The target is a bacterial ubiquitin-like domain-containing protein, or one domain of it: MSQDNKSPGENSGKDHNDDDVVLEIATPNGVFRGTFDKNEKVEKVIKEVVKDRDLAEGDAFELYYGDVHLEPVNRPLVSFGLKKGRYKLTLVATGSGV

The starting binder is an antibody Fv: VH: QVQLQESGPGLVKPSETLSLTCTVSGFSPSPAIIHWVRQAPGKGLEWLGVIFGIGNTKYNTPFTSRLTISVDTSKNQFSLKLSSVTAADTAVYYCARQEDTALDHWGQGTLVTVSS VL: EIVLTQSPDFQSVTPKEKVTITCRASQSVSDFLHWYQQKPDQSPKLLIKHASTLESGIPSRFSGSGSGTDFTLTINSLEAEDAATYYCQQLIKLRSTFGQGTKLEIK

In silico complex, binder last:
Amino acid sequence: MSQDNKSPGENSGKDHNDDDVVLEIATPNGVFRGTFDKNEKVEKVIKEVVKDRDLAEGDAFELYYGDVHLEPVNRPLVSFGLKKGRYKLTLVATGSGV
Amino acid sequence: QVQLQESGPGLVKPSETLSLTCTVSGFSPSPAIIHWVRQAPGKGLEWLGVIFGIGNTKYNTPFTSRLTISVDTSKNQFSLKLSSVTAADTAVYYCARQEDTALDHWGQGTLVTVSS
Amino acid sequence: EIVLTQSPDFQSVTPKEKVTITCRASQSVSDFLHWYQQKPDQSPKLLIKHASTLESGIPSRFSGSGSGTDFTLTINSLEAEDAATYYCQQLIKLRSTFGQGTKLEIK
Repeated sequence: MSQDNKSPGENSGKDHNDDDVVLEIATPNGVFRGTFDKNEKVEKVIKEVVKDRDLAEGDAFELYYGDVHLEPVNRPLVSFGLKKGRYKLTLVATGSGV
Repeated sequence: QVQLQESGPGLVKPSETLSLTCTVSGFSPSPAIIHWVRQAPGKGLEWLGVIFGIGNTKYNTPFTSRLTISVDTSKNQFSLKLSSVTAADTAVYYCARQEDTALDHWGQGTLVTVSS
Repeated sequence: EIVLTQSPDFQSVTPKEKVTITCRASQSVSDFLHWYQQKPDQSPKLLIKHASTLESGIPSRFSGSGSGTDFTLTINSLEAEDAATYYCQQLIKLRSTFGQGTKLEIK
């Protein structure tokens, strides 16, 4: 983005997109799009997505990058290599265990 | 300051195991995602597989029985082993770092020739 | 598996011409499609990420467009140093593929 590599002396303001993790998350109830700090925990991402997409609070959900399950959920996004940039993830309901 | 450098033997005999090391610097290997790509002489790029610094791997389907990718984070090293090699495995082998789903830094590549 | 097909395989070009290279995916990759330049005896170099975002340090004569299955790399006024092979790559999930490459030579 043109704002992301601007000279420090320009009065366009600070743009933190370079530090942000932009997630496109496929869910059972549509696609979530949002931005998180790279130090945000997986569990908080899941909570925000569940709330935004009106998913059932009583269900268990798991977050995936490709086939890689992002666990344990108390780890930050950056610990899975998810840092500056855009990623497509999948949120899967696991309430039945099958 | 991000650097990746492949190393290994330049010549490997048929039926033996090709072993390569990718030594990294300028970033932590633990949260990294590293891809291996090869290029036969005069040919295009062929994706081999990917490893997370935490050890998870995915391999390109034709290679699932012969390919092993691993990491030793204490040594800043990623490794590739390809067993039962033939002349068709002669290629330049690259390691590359994934950022923002693109491969933003590549090693210089190392040529491996499979010949008797 | 997602197959990427580039066109053309080869093109002989004159400096200052506009050059267009296409990449077609066998299924949608959204905008998780990246372009690389490889000069002889060199490693690939990232040019464009996410279909249209120019990597830092890449000349503005390079541009990219597309989404889904059809993507285009454009060089608006070819320079002699742009003679290279160009690859598209999808990485929508962890399993990646590359196009077969497009070689550009200077007439």

The site combines a target strand running through Gly85, Arg86, Tyr87 and Lys88, a loop carrying Tyr65, Asp67 and Val68, and a short helix from Val78 to Phe80, followed by Gly81 and Lys83 in another loop. Numbering is sequential along each chain shown, without an antibody numbering scheme. All structures and binding effects here are computed rather than measured. Each candidate is built on and compared with the template, the best design so far.

The first candidate carries light-chain D31Y, replacing a CDR-L1 aspartate that forms a salt bridge with target Arg86. This variant is predicted to be a far weaker binder than the template. No reliable bound structure emerges, but the likely cost is the negative charge, which tyrosine cannot offer the arginine.

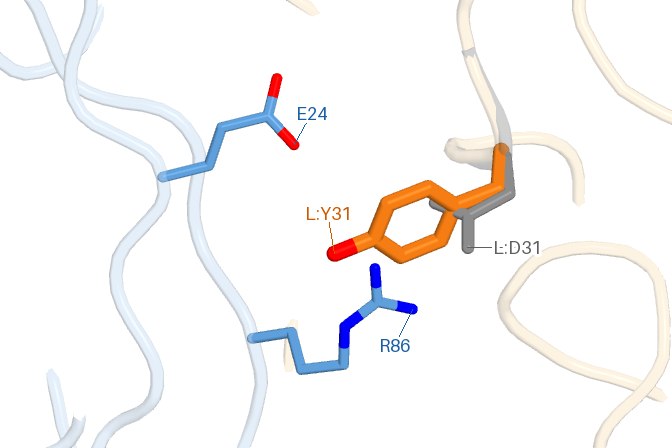
Light-chain D31Y is overlaid on the template's pose near target Glu24 and Arg86, with the old side chain gray, the new one orange and target residues blue. Only one of the repeated predictions is pictured each time, with dashes for its possible hydrogen bonds; the discussion ignores those that don't recur across predictions.

Heavy-chain D100Y changes a CDR-H3 aspartate that rests against target Gly85 and hydrogen-bonds to the backbone of Arg86. In the prediction, this substitution strongly disfavors binding. Its contacts are uncertain, though a bulky ring probably fits poorly so close to the target's main chain.

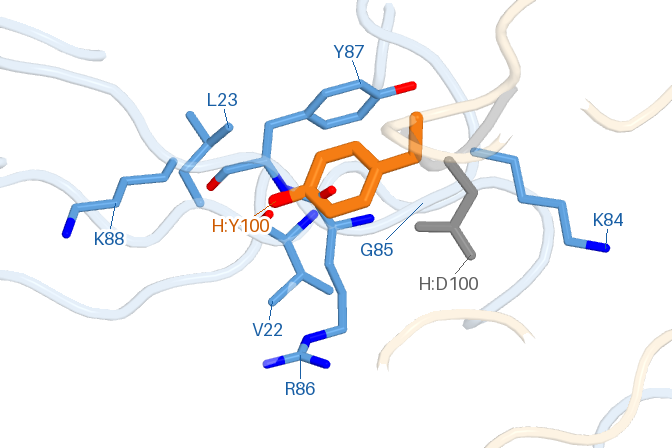
Heavy-chain D100Y is overlaid on the template's pose near target Gly85, Arg86 and Tyr87.

Light-chain L94F enlarges a CDR-L3 leucine that sits against target Tyr65 and Val68. In this binder, it sharply reduces predicted binding. The complex cannot be modelled with confidence. Since phenylalanine is also hydrophobic, size or shape is the likely problem.

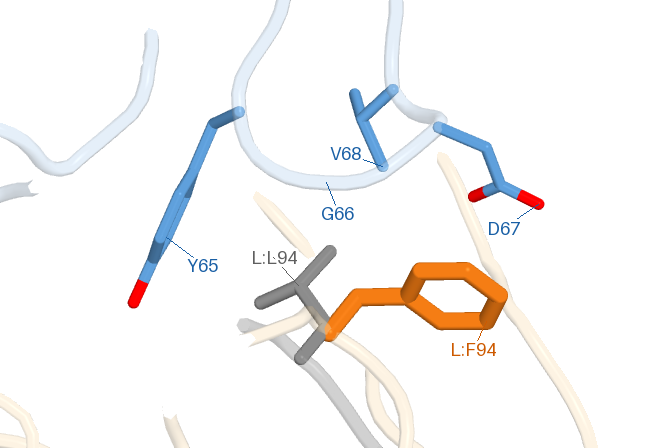
Light-chain L94F is shown with the target loop from Tyr65 to Val68.

Light-chain L94N replaces the same leucine, beside target Tyr65 and Val68, with a polar amide. If it is introduced, binding is expected to weaken greatly. Again there is no dependable pose. Together, the two substitutions suggest that this spot needs both a nonpolar surface and something like leucine's shape.

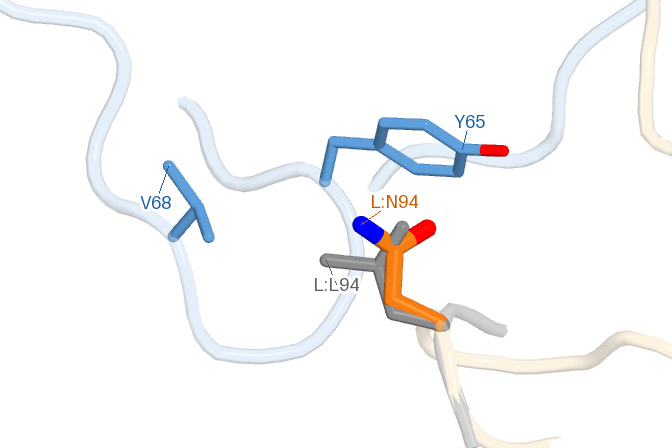
Light-chain L94N is overlaid on the template's pose beside target Tyr65 and Val68.

Heavy-chain P31S replaces a CDR-H1 proline that touches target Val78 and shares a backbone hydrogen bond with Gly81. The computed outcome is an improvement, and this candidate becomes the template. Serine keeps the Val78 contact without that hydrogen bond, and heavy-chain Arg97 no longer sits close to the like-charged target Lys83. Removing proline's constraint may let the loops settle with less repulsion.

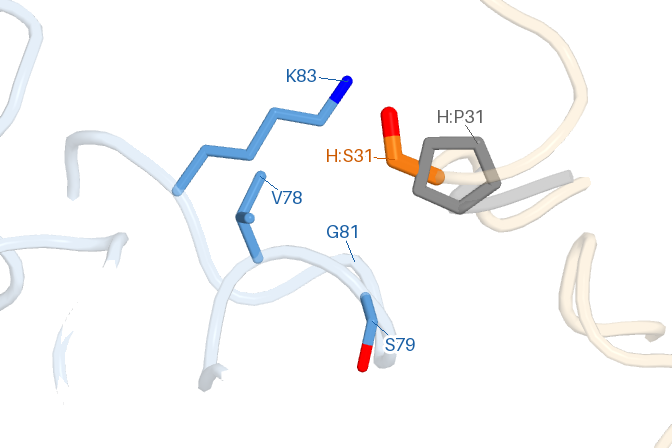
Heavy-chain P31S is shown with target Val78, Ser79, Gly81 and Lys83.

Heavy-chain F52H alters a CDR-H2 phenylalanine nestled among target Tyr65, Val68 and Phe80. Applied to the template, it yields a far looser predicted binder. No trustworthy structure results, but histidine is plausibly too polar for this hydrophobic cluster.

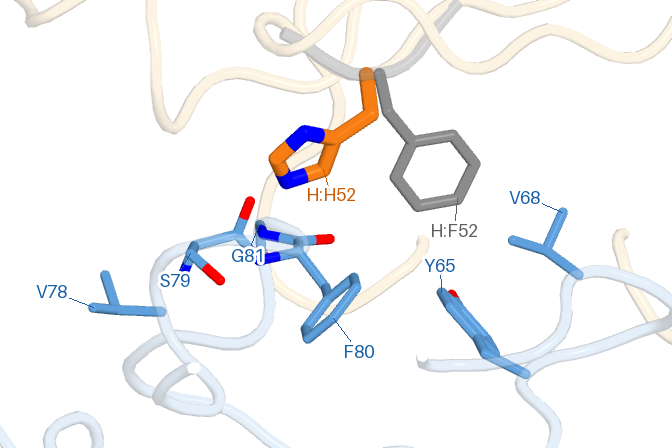
Heavy-chain F52H is overlaid on the template's pose near target Tyr65, Val68 and Phe80.

Heavy-chain E99Y removes the CDR-H3 glutamate that pairs with target Lys83. The variant is modelled as a much weaker binder than the template, and its placement is unresolved. Losing the salt bridge, adding a large ring, or both could be responsible.

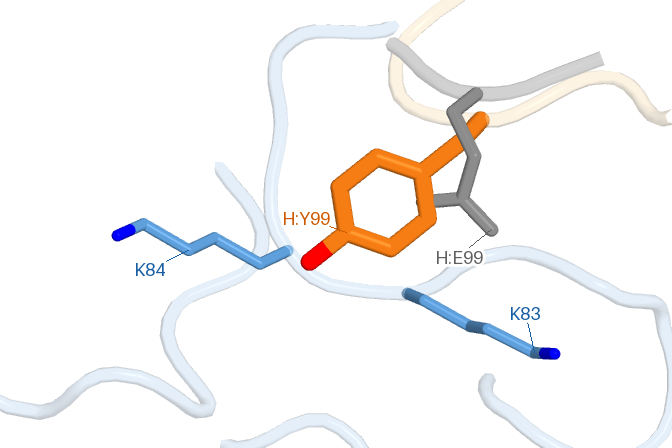
Heavy-chain E99Y is shown with target Lys83 and Lys84.

Heavy-chain I33A shortens a CDR-H1 isoleucine that lies against target Gly81. This substitution is predicted to strongly disfavor binding, and it leaves no clear pose. Glycine has no side chain, so the binder probably must supply the bulk that closes the gap, and alanine falls short.

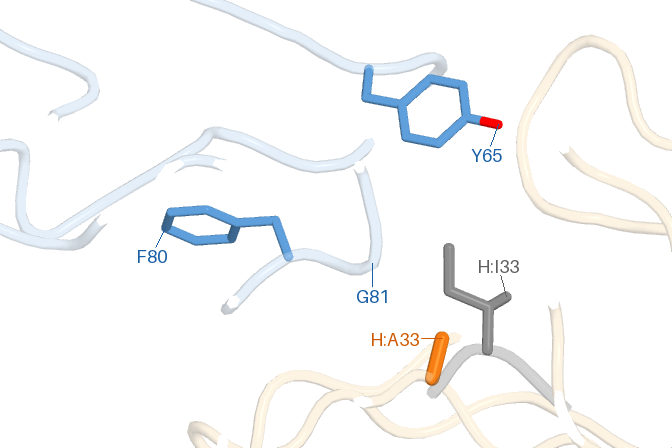
Heavy-chain I33A is shown with target Tyr65, Phe80 and Gly81.

Light-chain S30D puts an acid in place of a CDR-L1 serine that has no consistent target contact. It boosts predicted binding and is carried forward. The aspartate forms a salt bridge with target Lys88, which apparently outweighs repulsion from the nearby target Glu24. An unused position can thus recruit a charge within its reach.

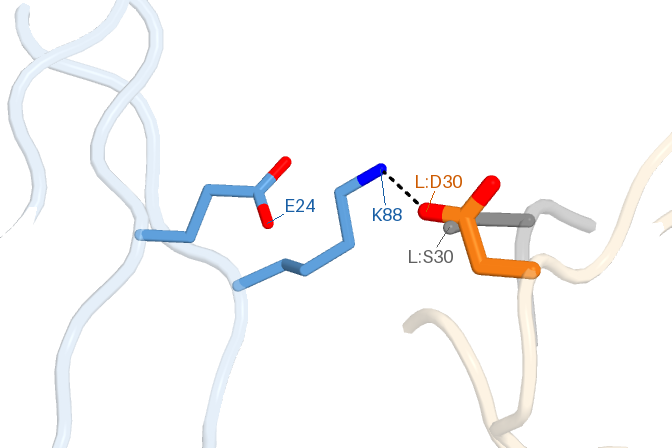
Light-chain S30D is shown with target Glu24 and Lys88.

Light-chain F32I replaces a CDR-L1 ring that leans on target Tyr87 and Lys88. If it is introduced, binding is expected to weaken. Isoleucine retains only Lys88, against which light-chain Asp30 now also rests. The broader aromatic face probably covers this strand better.

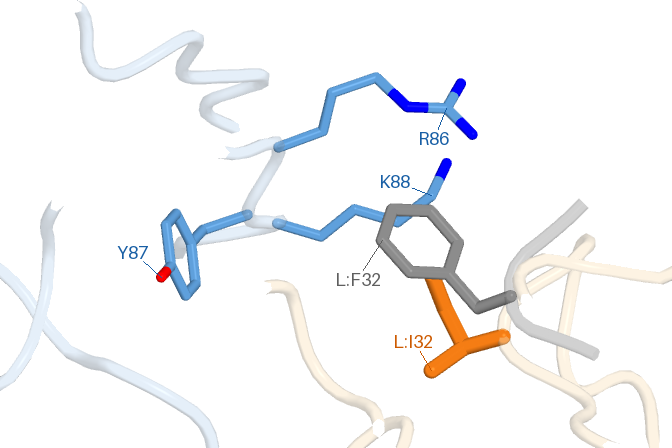
Light-chain F32I is shown with target Arg86, Tyr87 and Lys88.

Heavy-chain S31Q lengthens the serine touching target Val78. The predicted outcome is essentially no change, so serine stays. Glutamine keeps that contact and shows a backbone hydrogen bond to target Lys83, but its longer side chain seems to add little.

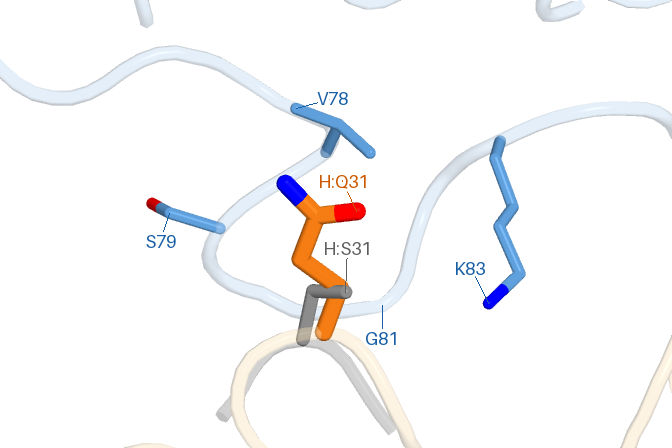
Heavy-chain S31Q is shown with target Val78, Ser79, Gly81 and Lys83.

Heavy-chain T101R changes a CDR-H3 threonine in contact with target Tyr87. Applied to the template, it yields a much looser binder in the calculation. The pose is uncertain, but a long, positive side chain could crowd this spot and be repelled by target Arg86 and Lys88.

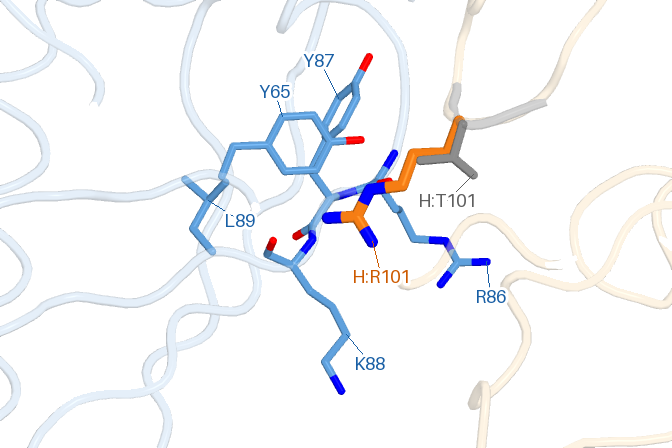
Heavy-chain T101R is overlaid on the template's pose near target Tyr65, Arg86, Tyr87 and Lys88.

Heavy-chain I54E exchanges a CDR-H2 isoleucine lying against target Phe80 for an acid. This variant is a weaker predicted binder than the template. Glutamate only grazes target Arg75, Ser79 and Phe80, so it seems to give up a hydrophobic contact without securing a salt bridge.

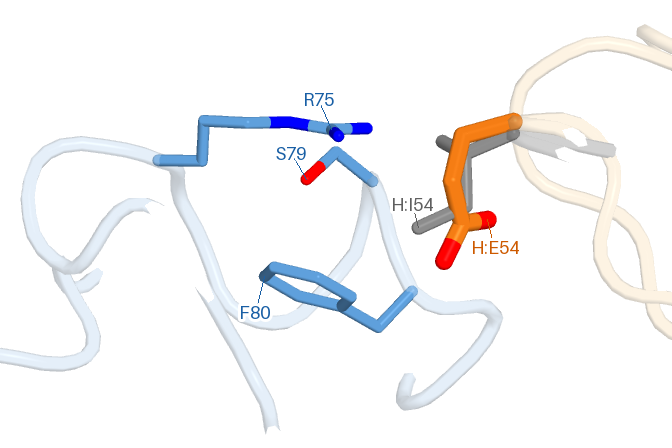
Heavy-chain I54E is shown with target Arg75, Ser79 and Phe80.

Heavy-chain K58A trims a CDR-H2 lysine that lies against target Asp67 and forms a salt bridge with it. This substitution is predicted to strongly favor binding, and it joins the template. Alanine hardly reaches Asp67, and light-chain Phe32 loses its contact with target Tyr87. These losses do not explain the gain. One possibility is that confining lysine and stripping away its water cost more than the salt bridge returns.

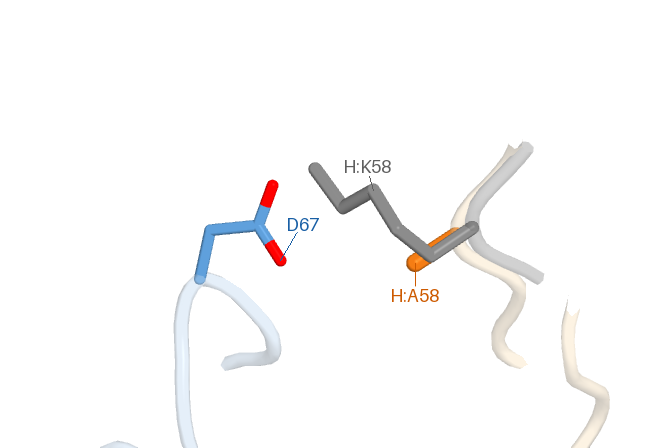
Heavy-chain K58A is shown with target Asp67.

Heavy-chain S31L makes the serine next to target Val78 a hydrophobic residue. It does not appreciably alter predicted binding, and serine is retained. Like glutamine, leucine touches Val78 and makes a backbone hydrogen bond to target Lys83. This tolerance suggests that the earlier gain here comes mainly from removing proline.

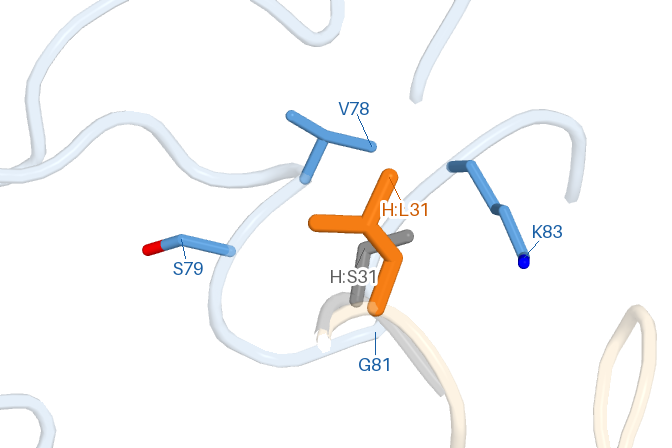
Heavy-chain S31L is shown with target Val78, Ser79, Gly81 and Lys83.

Heavy-chain F52V shrinks the phenylalanine that meets target Tyr65, Val68 and Phe80. If it is introduced, binding is expected to stay about the same, so the template is unchanged. Valine keeps Val68 and Phe80 but loses Tyr65. Heavy-chain Ile54 shifts from target Phe80 to Arg75, heavy-chain Ser31 gains a backbone hydrogen bond to target Lys83, and light-chain His50 stops resting on target Arg86. Set beside histidine, tried on an earlier template, valine suggests that nonpolar character matters more here than a ring.

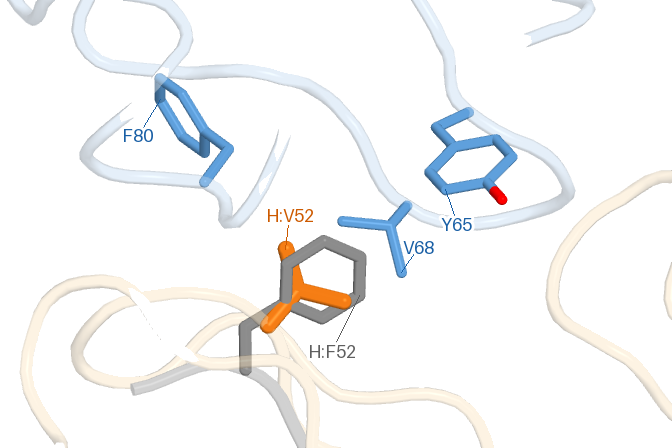
Heavy-chain F52V is shown with target Tyr65, Val68 and Phe80.

Light-chain D31K reverses the charge of the aspartate paired with target Arg86. The computed outcome is a large loss, with no reliable bound arrangement. Lysine would likely repel the arginine, and the loss with neutral tyrosine suggests that the acid itself is needed.

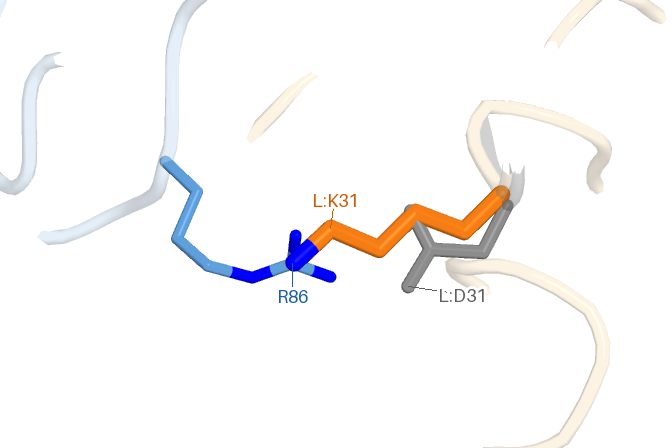
Light-chain D31K is overlaid on the template's pose beside target Arg86.

Heavy-chain N56L replaces a CDR-H2 asparagine that touches target Val68. Applied to the template, it yields a tighter predicted binder and is kept. Leucine contacts both Val68 and target Phe80, probably extending the hydrophobic cluster around heavy-chain Phe52 and Ile54.

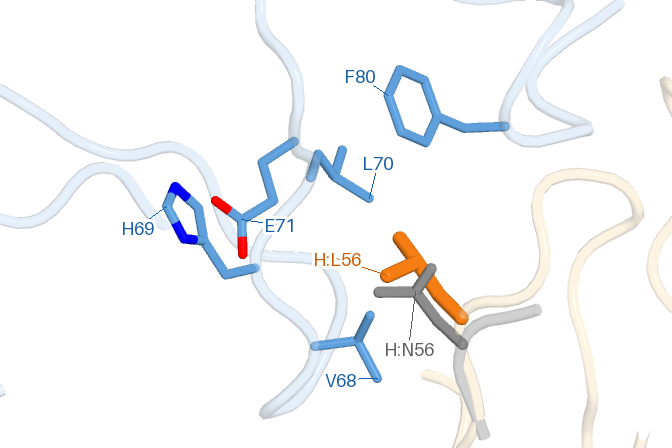
Heavy-chain N56L is shown with target Val68, His69, Glu71 and Phe80.

The best design overall combines heavy-chain P31S, N56L and K58A with light-chain S30D, and is predicted to bind far better than the start: VH: QVQLQESGPGLVKPSETLSLTCTVSGFSPSSAIIHWVRQAPGKGLEWLGVIFGIGLTAYNTPFTSRLTISVDTSKNQFSLKLSSVTAADTAVYYCARQEDTALDHWGQGTLVTVSS VL: EIVLTQSPDFQSVTPKEKVTITCRASQSVDDFLHWYQQKPDQSPKLLIKHASTLESGIPSRFSGSGSGTDFTLTINSLEAEDAATYYCQQLIKLRSTFGQGTKLEIK

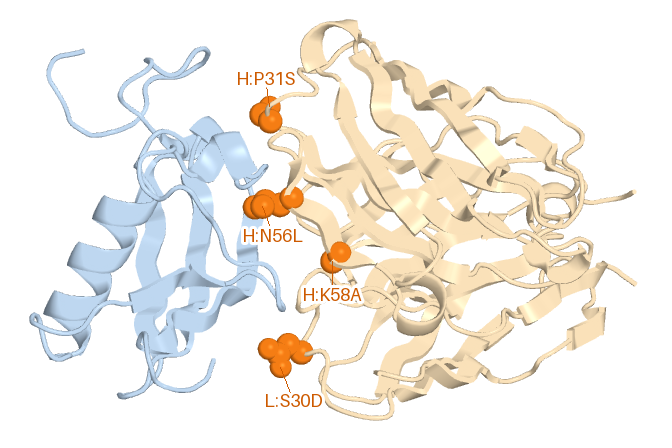
The final complex is shown with the target pale blue, the binder pale orange and the side chains that differ from the start as orange spheres.

The predictions favor a binder that meets each part of this site with matching chemistry. Target Tyr65, Val68 and Phe80 call for nonpolar partners: phenylalanine or valine at heavy-chain position 52, heavy-chain Ile54 and Leu56, and light-chain Leu94. Heavy-chain Ile33 supplies bulk over target Gly81. The basic strand calls for acids, with light-chain Asp30 facing target Lys88, light-chain Asp31 facing target Arg86, and heavy-chain Asp100 bonding to that arginine's backbone. Aromatic light-chain Phe32 and compact heavy-chain Thr101 cover the same strand. Heavy-chain Glu99 is preferred to tyrosine, although its salt bridge is not seen in the final model.

Heavy-chain position 31 accepts serine, glutamine or leucine, with proline less suitable. Heavy-chain position 58 favors alanine over lysine, and in the final model target Asp67 pairs with light-chain Arg95 instead. The predictions argue against polar groups in the hydrophobic cluster, added positive charge beside the basic strand, and large rings in place of the contacting acids or light-chain Leu94.